Target, a VASt domain-containing protein from flowering plants (Mesangiospermae): MFLFLFFSWEECMYLLTCYDCFFLGYLETEFFMELFSGGELDRKVMERVGCLNYSYSPWEESDKPDVHQRQLYYKFDKCISRYRGEVTSTQQRSRLSDKNDWLIEEVMTLHGVPLGDYFNLRLGYQVENVPSRSARCSVQVQLGIAWLKYSRHQKRITKNIISNLQERLLVMCSGVEKEYLSKSDPLVI

Starting design, a 66-residue minibinder: MKTARERAIDLKRQLDEAFAAGDLERARRLSKRYTDAYNRAVRRGEIKPFLSEERAEELSDARRGQ

The site was mostly β-strand, edged by loops. Binder helices 1 and 2 covered an aromatic patch that included target F4, F6, F23 and Y26. The following loop and helix 3 lay across strands bearing target E105, V107, R122 and Q142. All structures and outcomes here are model predictions, and none was tested experimentally. Each design was compared with its parent, the best design up to that point.

L51→F, in the binder loop after helix 2, was a predicted upgrade to binding. Leucine had packed on target E105 and R122. Phenylalanine kept both and added target E106 and L123, while the backbone hydrogen bond moved from target Y19 to Q142. The broad ring probably covered this stretch of sheet more fully. This design became the parent.

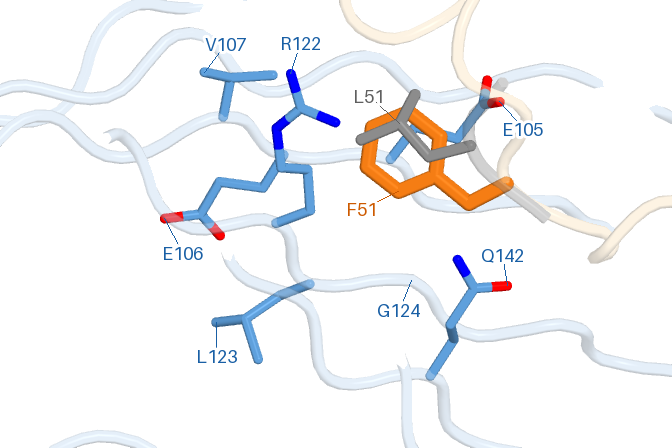
L51→F near target E105, R122, L123 and Q142, with the old side chain gray, the new one orange and target residues blue. In every panel, a dashed line is a polar contact in that particular model; the text goes by what most predictions agree on, which may be fewer bonds.

Introducing L24→M in helix 2 left predicted binding about the same. Both hydrophobic side chains packed on target F2, and the parent kept its leucine.

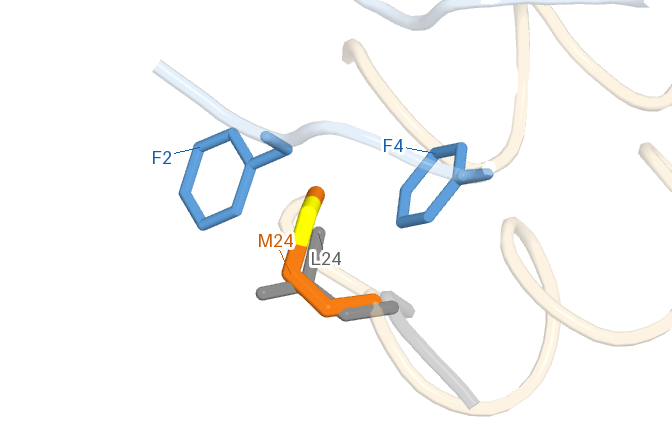
L24→M beside target F2 and F4.

With F19→M/L24→G/L59→K/R63→M came a large decline in predicted binding, and the model could not place the binder reliably. Binder F19 and L24 had rested on the aromatic patch, L59 had packed across target T90, Q92 and E105 to V107, and R63 had hydrogen-bonded to target T90, T109 and the V107 backbone. Both ends of the interface changed together, so no single cause could be assigned.

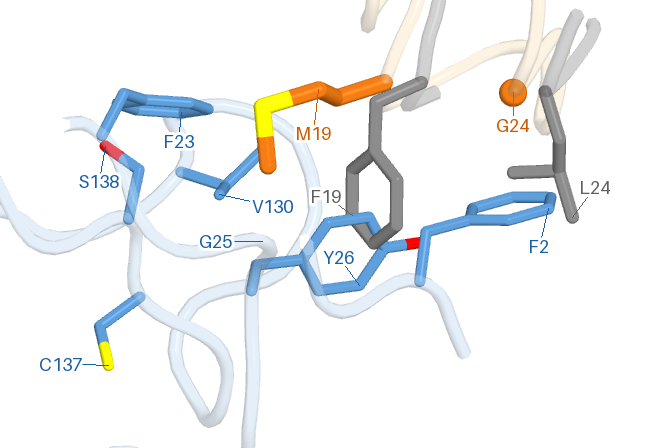
F19→M and L24→G near target F2, F23, Y26 and V130.

Benchmarked against the parent, D16→T/E53→R/E58→G/R63→L ranked far lower for predicted binding, with no dependable pose. Binder D16 had hydrogen-bonded to target Y26, while E53 and E58 had formed salt bridges with target R122 and K64. Arginine at 53 would face a like charge, and neither glycine at 58 nor leucine at 63 could replace the old polar contacts.

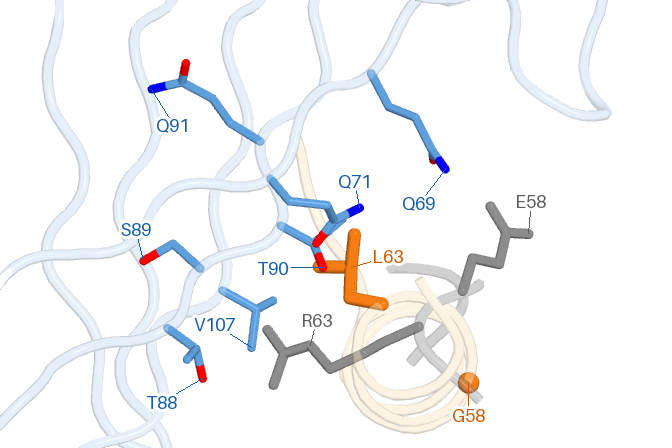
R63→L and E58→G, laid onto the parent's pose, with target Q69, T88, T90 and V107.

S31→A/I47→M amounted to a modelled upgrade. In helix 2, serine had packed on target F4 and F23, and alanine added F6. A small nonpolar group plausibly suited this phenylalanine cluster better than a hydroxyl. Loop position 47 made no lasting target contact before or after, though its contribution was not tested separately. Both mutations were carried forward.

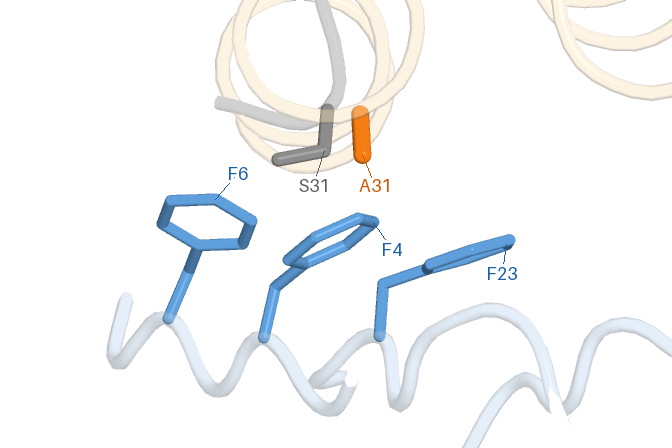
S31→A among target F4, F6 and F23.

Introducing R63→H in helix 3 lowered predicted binding sharply. Arginine had hydrogen-bonded to target T109 and the V107 backbone. Histidine packed on target T88, S89, T90 and V107 and hydrogen-bonded to T90 and T109, while binder F51 lost target E106. These contacts did not explain so large a drop.

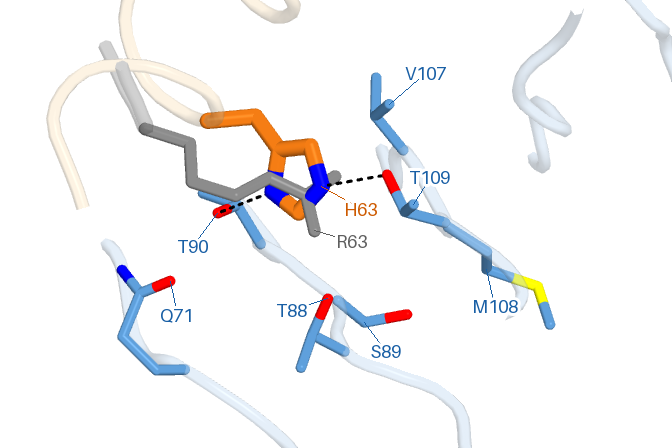
R63→H near target T88, T90, V107 and T109.

S60→D, also in helix 3, brought a decline in computed binding. Both residues only grazed target V107 and N120, so the new charge gained no partner. Farther away, binder F19 lost target V130, but the cause of the decline remained unclear.

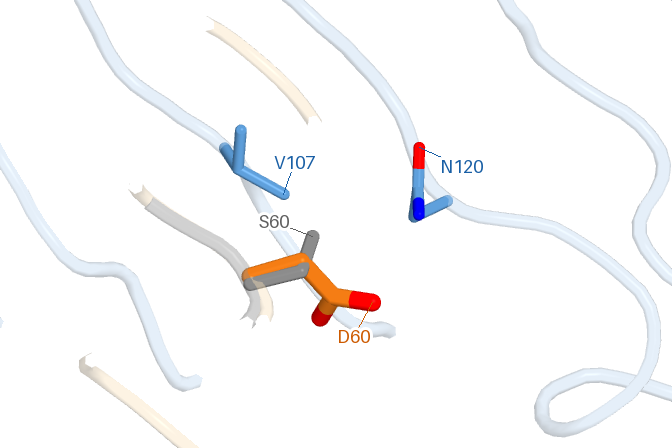
S60→D beside target V107 and N120.

Against the parent, R28→K/P49→Q/F50→N/E53→L ranked far lower for predicted binding and had no convincing placement. Binder F50 had spread over target L103, G124 to Q126 and Q140 to Q142, a surface that small, polar asparagine would cover poorly. Binder R28's packing on target F4 and E53's salt bridge were also at stake, whereas P49 had made only slight contact.

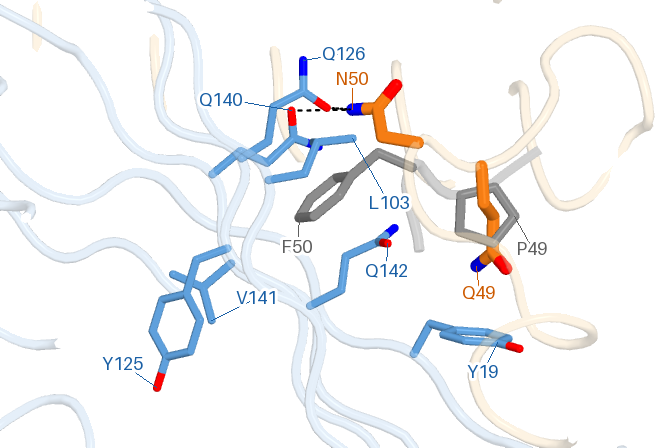
F50→N and P49→Q near target Y19, L103, Q126 and Q142.

F50→V/S52→T was a large predicted downgrade. Valine kept the backbone hydrogen bond to target Q142 but packed only on Q126. Next along the loop, position 52 went from no steady contact to brushing target Y19. The lost ring was the likelier cause, suggesting that a small hydrophobic residue could not stand in for it.

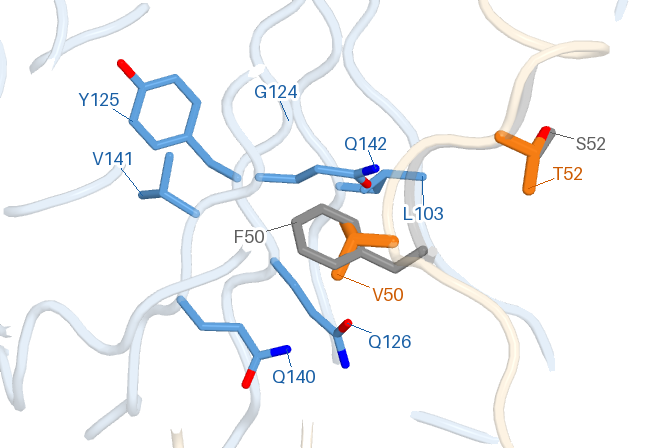
F50→V and S52→T with target L103, Y125, Q126 and Q142.

Introducing Y34→H/R43→Q/F51→M/A62→V greatly lowered modelled binding. In helix 2, H34 lost tyrosine's hydrogen bond to target Q140, and Q43 lost the salt bridge to target E10. Binder M51 gave up target L123 and the backbone bond to Q142, while position 62 remained peripheral. Several losses may have added up.

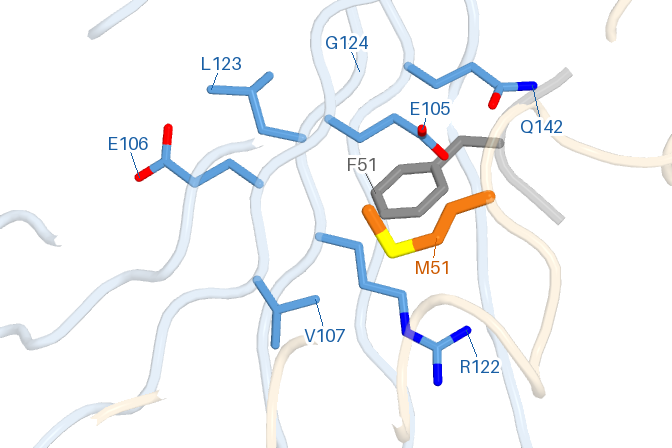
F51→M near target E105, R122, L123 and Q142.

F19→L in helix 1 produced no real shift in predicted binding. Phenylalanine had packed on target Y26, V130 and S138, and leucine kept only V130. The ring seemed dispensable here, but the parent was retained.

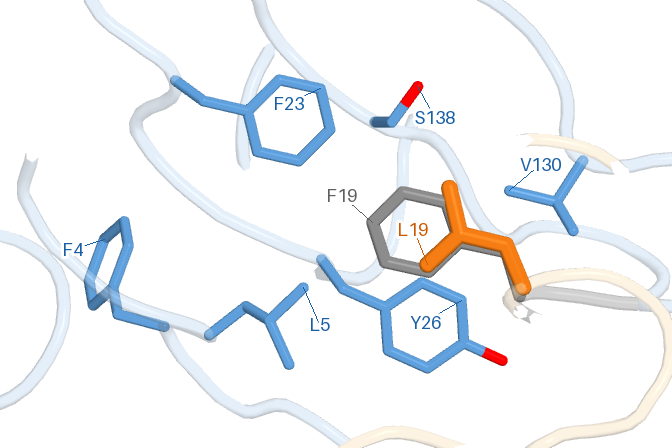
F19→L near target Y26, V130 and S138.

Set beside the parent, F19→V/F50→Q ranked far lower for computed binding, without a reliable pose. Valine shortened the side chain facing target Y26 and V130, and glutamine removed the ring from the surface around target Q126. The result fitted a need for F50, although valine at 19 was never tried alone.

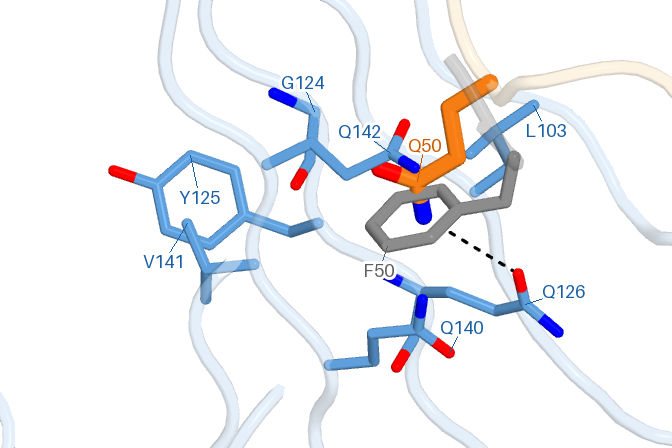
F50→Q with target L103, Y125, Q126 and Q142.

G22→Y/D36→H/N39→I/E53→T proved a steep downgrade in the predictions. Binder Y22 gained packing on target Y26, and position 36 still only skimmed target S8. Binder I39 packed on target E10 but lost asparagine's hydrogen bonds to S8 and the C21 backbone. Binder T53 lost the hold on target T17 and R122, and F50 lost its backbone bond to target Q142. The new packing apparently did not repay the missing polar contacts.

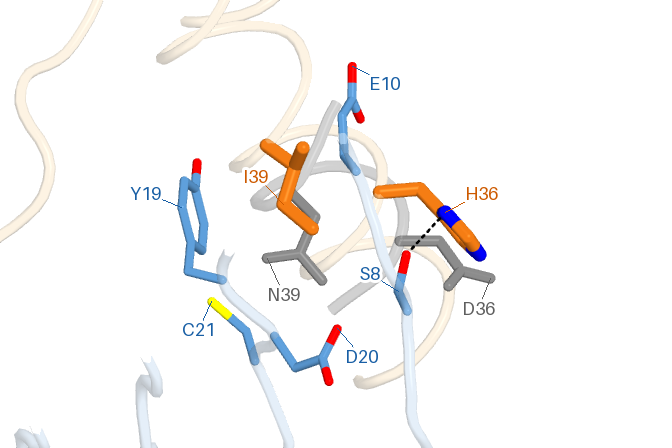
N39→I and D36→H near target S8, E10 and C21.

Introducing F19→L/T35→V/A62→I/R63→H raised predicted binding. In helix 2, threonine had touched the target only lightly, whereas valine, similar in shape but nonpolar, packed on target S8, C21 and F22. Binder L19 packed on target Y26 and V130, and I62 grazed target Q69, T90 and Q92. Binder H63 made the same contacts as when tried alone. Since F19→L alone had been neutral and R63→H strongly unfavorable, the gain probably involved V35, I62 or an interplay among the mutations. All four entered the parent.

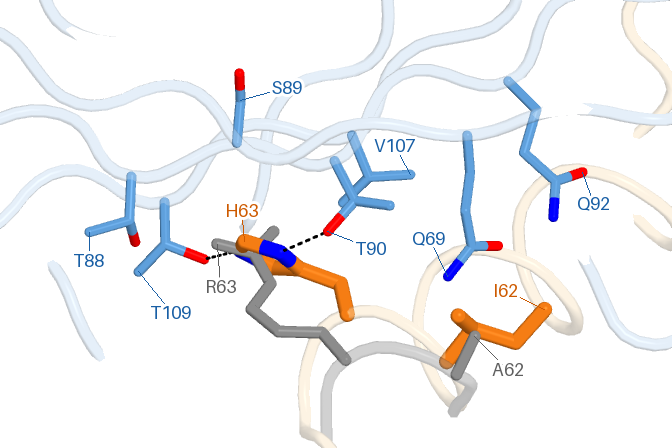
R63→H and A62→I near target Q69, T90, V107 and T109.

With F51→L/E53→L, predicted binding fell steeply. Binder L51 kept target E105 and the backbone bond to Q142 but lost R122 and L123. Binder E53 had packed on target Y19 in this parent, and leucine found no steady contact. The result agreed with the earlier preference for phenylalanine at 51, though either mutation could have contributed.

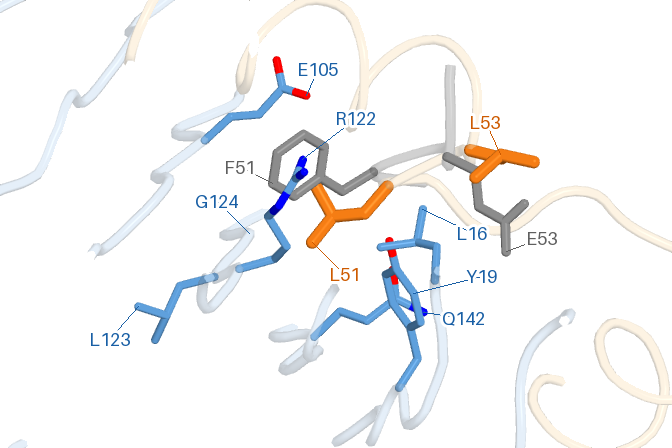
F51→L and E53→L near target Y19, E105, R122 and L123.

Compared with the parent, Y34→H/P49→R/L59→R/H63→R ranked far lower for modelled binding, and the binder adopted a different pose. Binder H34 hydrogen-bonded to target N120, where tyrosine had bonded to Q140. None of the new arginines held a steady contact, so P49's packing on target Y19 and the sheet contacts of L59 and H63 were gone. As with lysine earlier, a long, charged residue at 59 may have fitted poorly where leucine had packed.

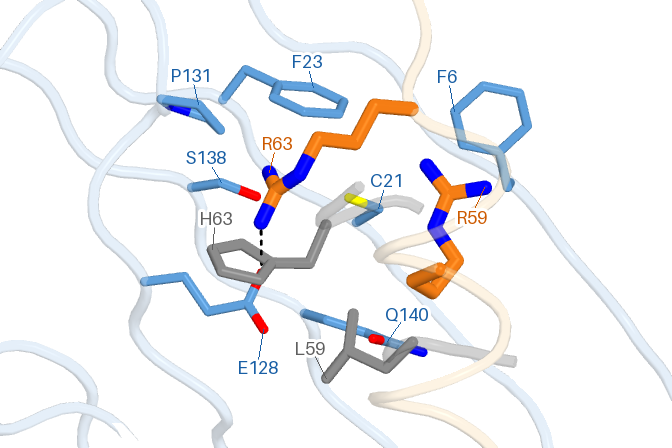
H63→R and L59→R, with the parent laid onto the new pose and target F6, F23, E128 and Q140 drawn.

The best design carried F19→L/S31→A/T35→V/I47→M/L51→F/A62→I/R63→H. Its predicted binding was far better than that of the start, and its interface was modelled with confidence.

Final sequence: MKTARERAIDLKRQLDEALAAGDLERARRLAKRYVDAYNRAVRRGEMKPFFSEERAEELSDIHRGQ

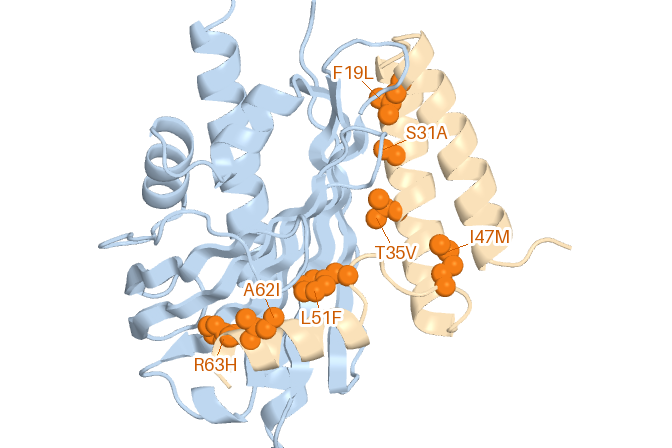
The final complex, with the target pale blue, the binder pale orange and side chains that differ from the start as orange spheres.

The predictions favored two aromatic rings in the binder loop, F50 over the target surface around Q126 and Q140, and F51 against target E105, R122 and L123. Phenylalanine at 51 was the only improvement isolated by a single mutation. Near the target's aromatic patch, the favored design had compact nonpolar residues at binder 31 and 35, while 19 tolerated leucine or phenylalanine and 24 leucine or methionine. In helix 3 it kept L59 on the sheet, and histidine at 63 was acceptable only alongside other mutations.

The favored design also retained binder Y34 against target Q140, the salt bridges from binder R43 and E58 to target E10 and K64, and binder N39 and E53. Evidence for these positions came only from combined mutations. The predictions argued against smaller or polar residues at 50, positive charge at 59, aspartate at 60, and giving up several hydrogen bonds or salt bridges at once.